# A minibinder interface on a Macrococcus DUF1801 protein

A phenylalanine on a strand of the target, a DUF1801 domain-containing protein from Macrococcus, stood out at the binding site, where side chains from two binder helices and the loop between them gathered around its ring. The rest of the site combined a hydrophobic patch with lysine-bearing loops. The binder was a three-helix minibinder of 72 residues. All structures and binding effects described here were computed, not measured.

Target sequence: MNQETVYMDEFVSKLCDDKRTQFQQLYQLFKETSGYEGVLWGPSMVGFGEYHYEIDEKFEGDAPLVAFAIKKNKISLYLAPDNDERDVLLKSLGKHTVGKTCVYINQIEDIDTEVLKALIKSTMQYLKKKYQKT

Starting design: NKELEYLKRRLERAEEKSENEGALMPVMMFLEDGLEDIMEDDEASEETRKMARYLYERLQRFEKMMEERENQ

The two are predicted to dock like this:
């Protein structure tokens, strides 16, 4: 999971043209807003920042503070679903649907990017307060 | 498929810890993302994609159960 990398460039080069454009716009927006470089956390998830979660001694791990993934037919935005401020901000985001762990959009042009920046900041602040006590 | 077996084990462990809903959010995020990627992987076998879909639906039932418990 800690493979930064040259592989990000290879991943991007394999995207079709319209997905590559969506990726580049989202990457820059998340990077500028979060202050972190993006890292692949799986085949398609690009995460920014990091926190440690622990369910118990033998069930723990790391996760990104915020992330996005370009899927075949949608874009997943990972914006901590247990943050009440998120639900208020989502009302102004534009076209989206809400899943259990993420927010789905069709394309970046459907949403207000200033609201997305606010969502990113809110998510990071929430998770840092919840998991990074000191 | 080694990734699918890993995700299956993670789902089973999450189900054993159902009373920890808040702490499970990142685990469920990774499970959803990973299973969706396998379901969309045209190079995976039909058997592998079907199992990923089964686990994805199982995950969603688990998430719904936890949501209903929290509302009690």
């Amino acid at each position: 999971m800690n493979q930064e990398t040259v592989y990000m460039d290879e991943f991007v080069s394999k995207l079709c043209d319209d997905k590559r454009t969506q990726f580049q716009q989202l990457y820059q927006l998340f990077k500028e807003t979060s202050g972190y470089e993006g890292v692949l956390w799986g085949p398609s998830m690009v995460g920014f920042g990091e926190y440690h979660y622990e369910i118990d001694e033998k069930f723990e791990g790391d996760a990104p503070l915020v992330a996005f993934a370009i899927k075949k037919n949608k874009i997943s935005l990972y914006l901590a679903p247990d943050n009440d401020e998120r639900d208020v901000l989502l009302k102004s985001l534009g076209k989206h649907t809400v899943g259990k762990t993420c927010v789905y959009i069709n394309q970046i042009e459907d949403i207000d990017t200033e609201v997305l920046k606010a969502l990113i900041k809110s998510t990071m602040q929430y998770l840092k307060k919840k998991y990074q006590k000191t | 498929n080694k990734e699918l077996e890993y995700l299956k084990r993670r789902l089973e462990r999450a189900e054993e810890k159902s009373e920890n809903e808040g702490a499970l959010m990142p685990v469920m995020m990774f499970l959803e993302d990973g299973l969706e990627d396998i379901m969309e992987d045209d190079e995976a076998s039909e058997e592998t994609r079907k199992m990923a879909r089964y686990l994805y639906e199982r995950l969603q039932r688990f998430e719904k159960m936890m949501e209903e418990r929290e509302n009690q």

That phenylalanine, target F59, formed a ridge with target Y53 and I55 that met binder R10, R13, K17, L24 and V27. Further along binder helix 2, M29 and F30 covered the hydrophobic patch around target M45 and P64. Binder D33, E36, D37 and E40 then faced target K71, K72 and K74, while helix 3 reached target K100. Every mutation was in the binder, and each mutant was made from the best design so far.

## The polar face of helix 2

With E32Q and E40Q engineered into the binder, the target was predicted to find it a far looser partner. Binder E32 had hydrogen-bonded to target T101, and E40 to target K72. Glutamine keeps the size of glutamate but drops its charge, which may have weakened attraction to this lysine-rich surface. The mutant could not be placed reliably on the target, so its contacts were unknown. Neither mutation was kept.

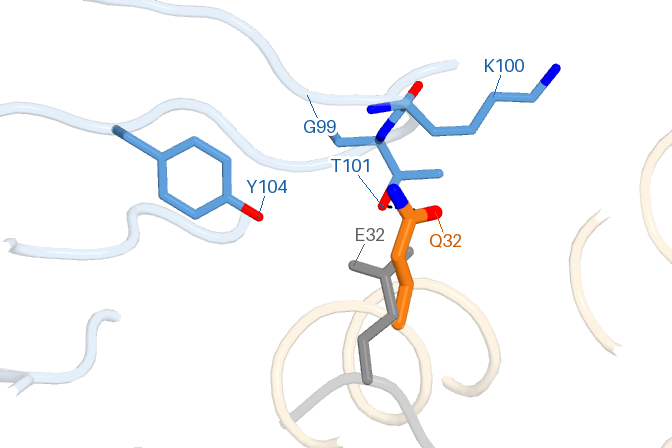
E32Q near target K100, T101 and Y104, with the old side chain in gray, the new one in orange and target residues in blue. Each close-up shows one of several predicted models, with close polar atoms joined by dashes; the text follows the consensus of the predictions, so the two can differ.

## The ridge at target I55 and F59

The K17H mutant was expected to bind about as well as the best design so far. In the binder loop after helix 1, histidine lay against target I55 and F59 as lysine had, and replaced the salt bridge to target D56 with a hydrogen bond. Binder N20 and L24 left target I55, while the backbone of binder G22 gained a hydrogen bond to target K130. These exchanges appeared to cancel, and the starting design stayed.

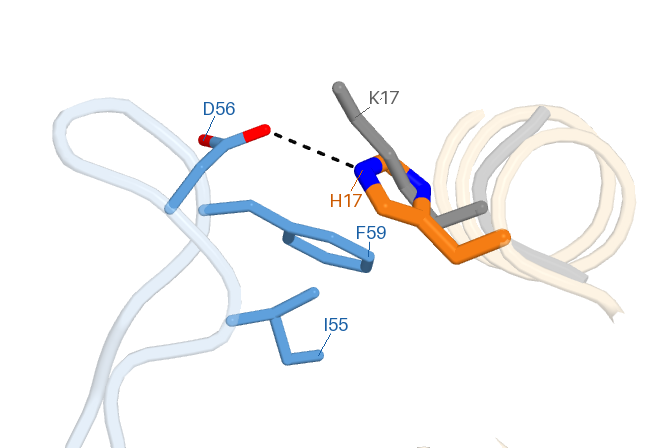
K17H beside target I55, D56 and F59.

With L24H, predicted affinity fell sharply. Histidine, early in helix 2, still touched target I55, but binder K17 and N20 lost that contact, and binder R13 lost its hydrogen bond to the backbone of target K58. Binder A14 newly met target F59. A polar ring probably suited the isoleucine less well than leucine did and unsettled its neighbors. The mutation was dropped.

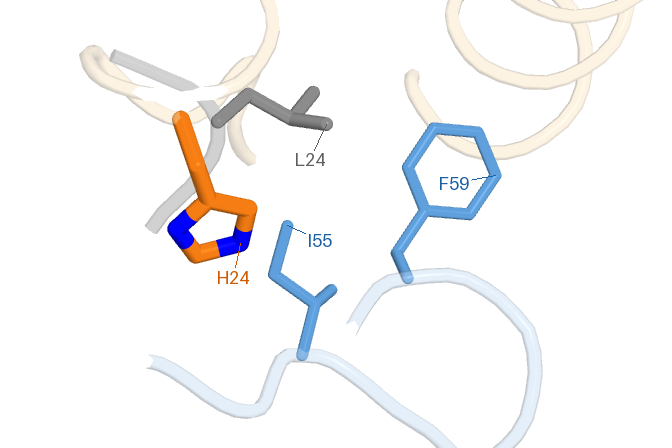
L24H beside target I55 and F59.

## The target's lysine-bearing loops

When E3R and E63K were assessed together, the modelled binder underperformed the best design so far. Binder position 3 only grazed target P43 with either side chain, and position 63, in helix 3, stayed against target K100. Both mutations reversed a negative charge, and placing one lysine beside another may have caused repulsion, although the two effects were not separated. The pair was discarded.

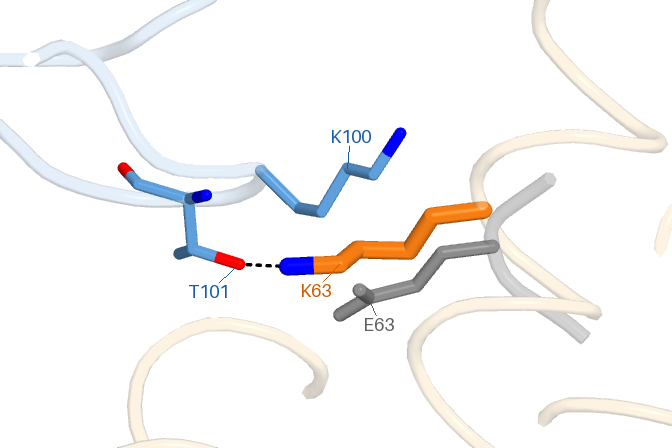
E63K beside target K100 and T101.

In terms of predicted binding, N20W with E40Q was a large step backward. Binder N20 had rested on target I55, whereas tryptophan found no lasting partner. Binder Q40 still hydrogen-bonded to the backbone of target K72, but its own backbone no longer bonded to that residue. New contacts elsewhere, including a salt bridge from binder E70 to target K100, evidently did not compensate. Both mutants containing E40Q had now fared badly, which cast suspicion on it without isolating it. Neither mutation was retained.

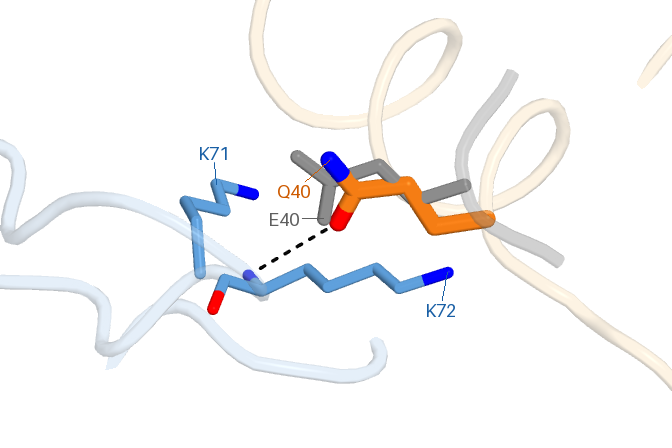
E40Q beside target K71 and K72.

Once L24I and D37E were built in, the target was expected to find the binder a looser partner. Isoleucine preserved the contact with target I55. Binder E37 still reached target P43 and S44 but lost the salt bridge to target K71, which paired with binder E36 instead. Binder M29 also came away from target M45 and P64. Either the longer acid or the β-branched isoleucine may have shifted helix 2 on the hydrophobic patch, and both were set aside.

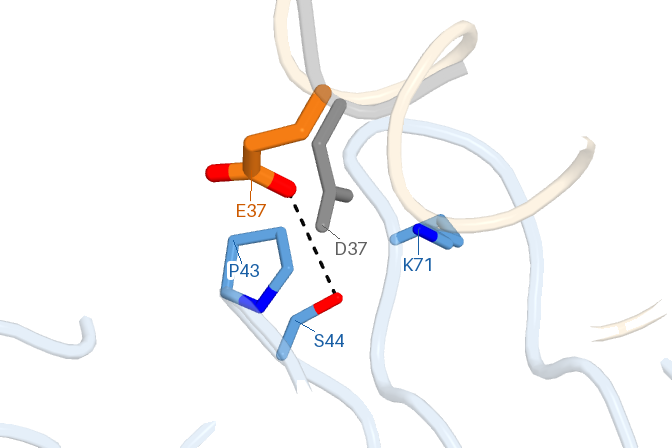
D37E beside target P43, S44 and K71.

The mutant carrying E40N and Y56R was predicted to bind much less tightly than the best design so far. The shorter, neutral asparagine lost glutamate's hold on target K72, and arginine in helix 3 lost tyrosine's marginal contact with target Y104. The backbone bond from binder D33 to target K71 also disappeared, as did the packing of binder D37 against target P43. This suggested a loosened end of helix 2, though Y56R may have contributed. The starting design remained the best.

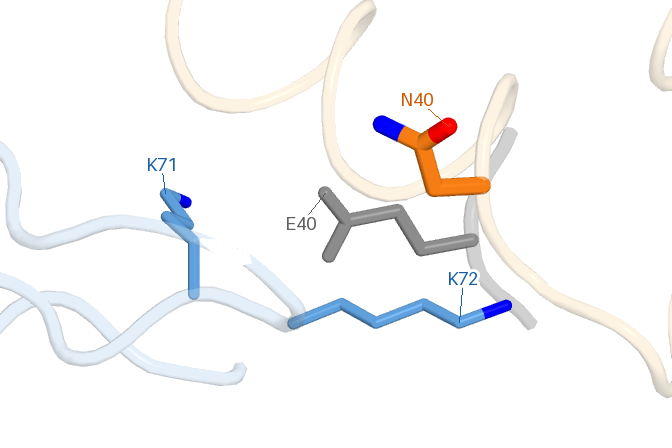
E40N beside target K71 and K72.

After E63M, computed affinity stayed about where it was. Methionine lay against target K100, as glutamate had, and extended to target T101, while binder E40 lost its backbone hydrogen bond to target K72. Position 63 therefore seemed not to need a negative charge, perhaps because it met the hydrocarbon part of the lysine. The mutation was not carried forward.

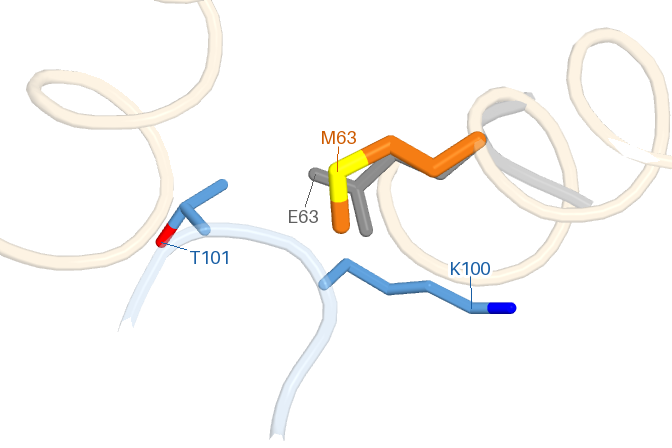
E63M beside target K100 and T101.

## The center of the site at target Y78

When D33S was assessed, the binder outperformed the best design so far in predicted binding. Aspartate, midway along helix 2, had formed a salt bridge with target K71 while pressing against target M45 and Y78. Serine gave up that packing and charge pairing but hydrogen-bonded to target K71 and Y78. Binder E36 picked up a salt bridge to target K71, and binder E40 lost its backbone bond to target K72. A small hydroxyl plausibly satisfied the polar partners without the cost of partly burying a carboxylate. D33S was carried forward.

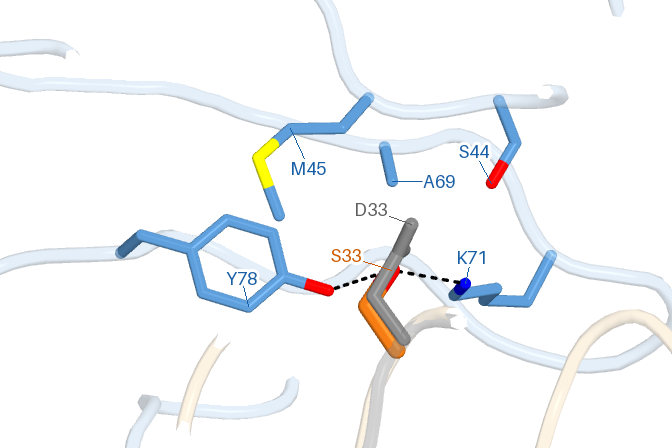
D33S among target S44, M45, A69, K71 and Y78.

For predicted binding, R13I with S33W was a step backward from the new best design. Tryptophan spread over a broad target surface including M45, A69, S76, Y78 and C102, but lost serine's side-chain hydrogen bonds. Isoleucine kept target F59 and lost the bond to the backbone of target K58. Binder E32 also left target T101, and binder D42 lost its salt bridge to target K72. The extra bulk may have displaced polar contacts, although R13I could have shared the blame. Neither mutation was kept.

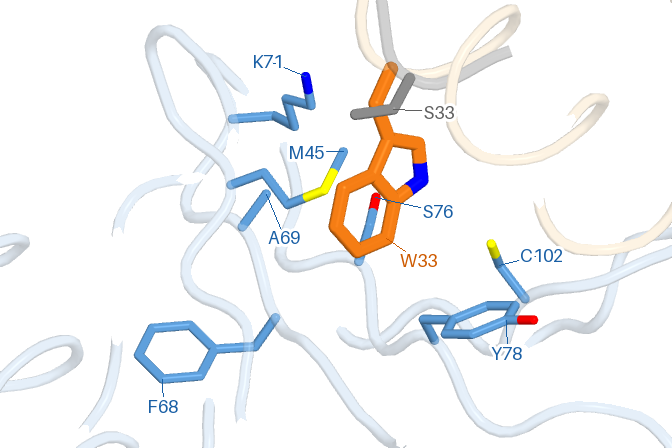
S33W among target M45, F68, A69, K71, S76, Y78 and C102.

## The flanks at target F59 and K100

With A14G and A23M introduced, the target was predicted to find the binder a much looser partner. Glycine removed a faint contact with target F59, while methionine touched target I55 as alanine had. Helix 1 appeared to shift: binder R10 lost its bond to target Y53, binder R13 left target K58 and F59, and binder K2 and Y6 met the ridge instead. Glycine may have destabilized the helix, or methionine may have crowded the ridge. The pair was rejected.

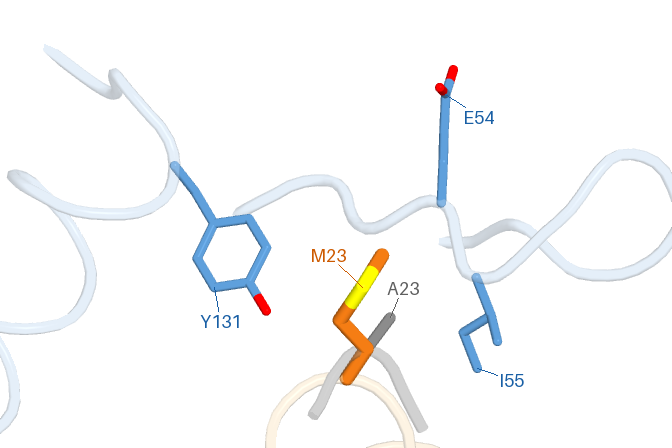
A23M beside target E54, I55 and Y131.

The M28W and E63I mutant was expected to bind about as tightly as the best design so far. Binder position 28 only brushed target T101 before and after, so the larger ring apparently added little. Isoleucine stayed against target K100, consistent with the earlier tolerance of methionine there. A new backbone hydrogen bond from binder G22 to target K130 brought no evident benefit, and the mutations were not adopted.

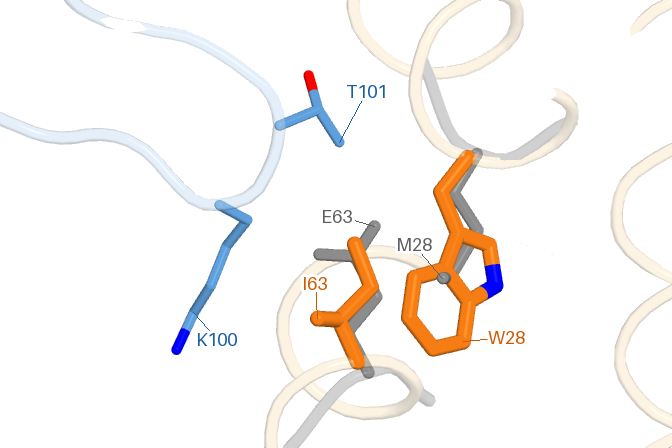
E63I and M28W near target K100 and T101.

With E3Y and K17H, predicted affinity increased. Binder E3 had made no lasting contact in this background, whereas tyrosine settled against target P43, a favorable kind of pairing between an aromatic ring and proline. Histidine again touched target I55 and F59 and hydrogen-bonded to target D56, and binder N20 and L24 again left target I55. The earlier neutral result for K17H pointed toward the tyrosine, but that test preceded D33S, and E3Y was never tried alone. Both mutations were carried forward alongside D33S.

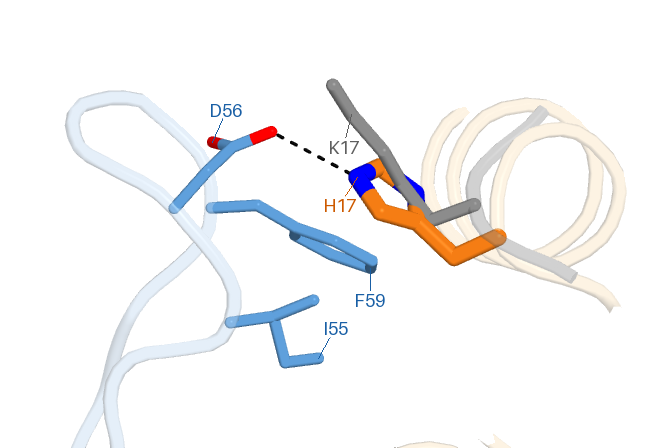
K17H with target I55, D56 and F59.

When R13M and A23K were assessed, the modelled binder performed like the best design so far. Methionine retained target F59 but lost arginine's hydrogen bond to the backbone of target K58. Lysine made fuller contact with target I55 than alanine had, binder N20 and L24 returned to that residue, and L24 also reached target F59. The added packing produced no net gain, and neither mutation was kept.

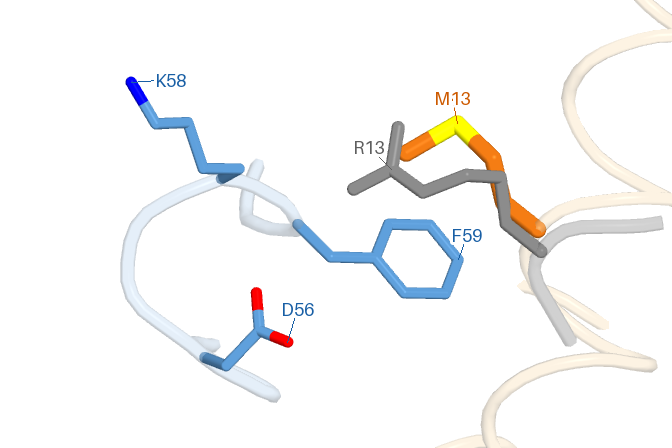
R13M beside target D56, K58 and F59.

In terms of computed binding, A23K with E63M was neither a gain nor a loss. Lysine again lay along target I55, joined by binder N20 and L24, and methionine maintained the contact with target K100. Binder M25 reached target T101, but binder E21 lost a salt bridge to target K100. Nonpolar gains may have balanced that loss, and the best design was unchanged.

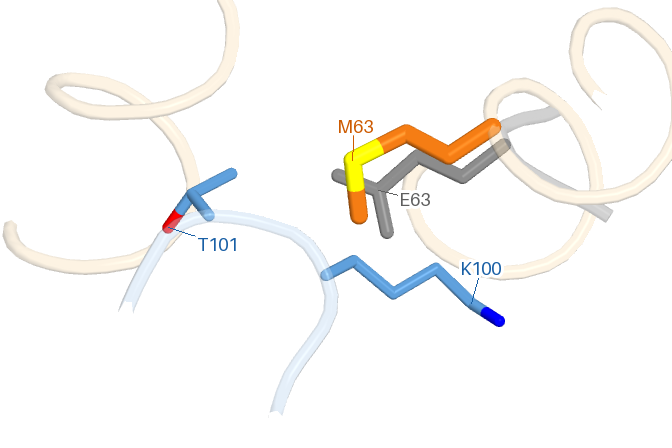
E63M with target K100 and T101.

With R13M alone engineered in, the target was predicted to find the binder an essentially unchanged partner. The bond to the backbone of target K58 was again lost, while methionine stayed on target F59 and binder L24 joined it there. That hydrogen bond thus appeared dispensable when the ring remained covered. The mutation was not adopted.

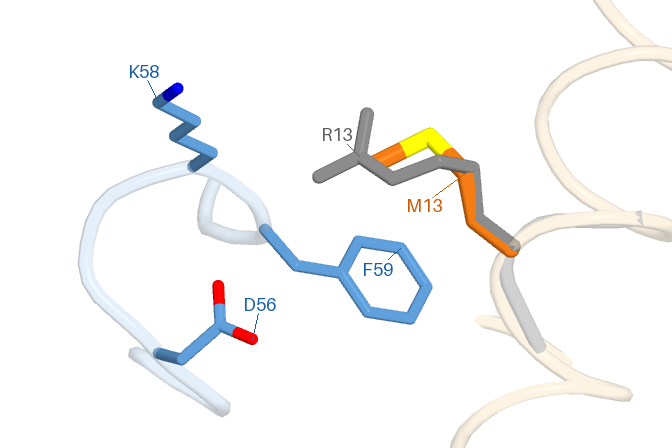
R13M with target D56, K58 and F59.

## The interface as a whole

The best design overall carried E3Y, K17H and D33S. It was predicted to bind better than the starting design, and its interface was modelled with confidence.

Final design: NKYLEYLKRRLERAEEHSENEGALMPVMMFLESGLEDIMEDDEASEETRKMARYLYERLQRFEKMMEERENQ

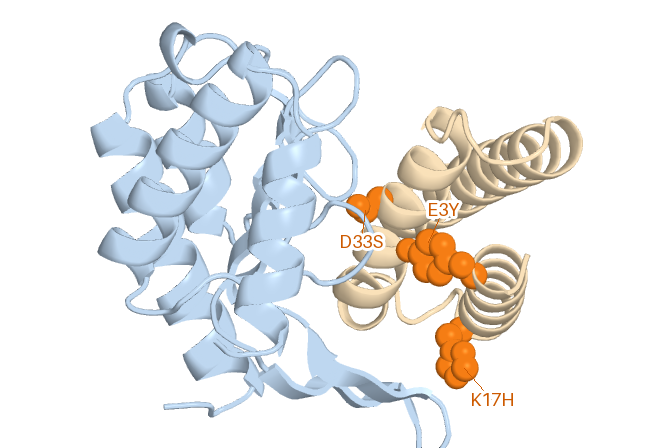
The final complex, with the target in pale blue, the binder in pale orange and the side chains that differ from the start as orange spheres.

The predictions favored a binder whose second helix ran from hydrophobic to acidic. Binder P26, V27, M29 and F30 covered the target surface formed by Y53, F59, W41, M45 and P64, although these positions were never mutated. At binder position 33, a small, neutral hydrogen-bonding side chain suited target K71 and Y78 better than aspartate, the only gain traced to a single mutation. Around it, the favored design retained binder E32 against target T101 and binder E36, D37 and E40 against the target lysines.

On the flanks, the predictions favored leucine at binder position 24, continued packing against target F59, and tyrosine at binder position 3 together with histidine at 17. They tolerated methionine at binder position 13, lysine at 23 and nonpolar side chains at 63. They argued directly against histidine at 24. Paired mutations gave less certain warnings against neutralizing binder E32 or E40, lengthening D37, putting a bulky ring at 33, setting a lysine next to target K100, or combining glycine at 14 with methionine at 23.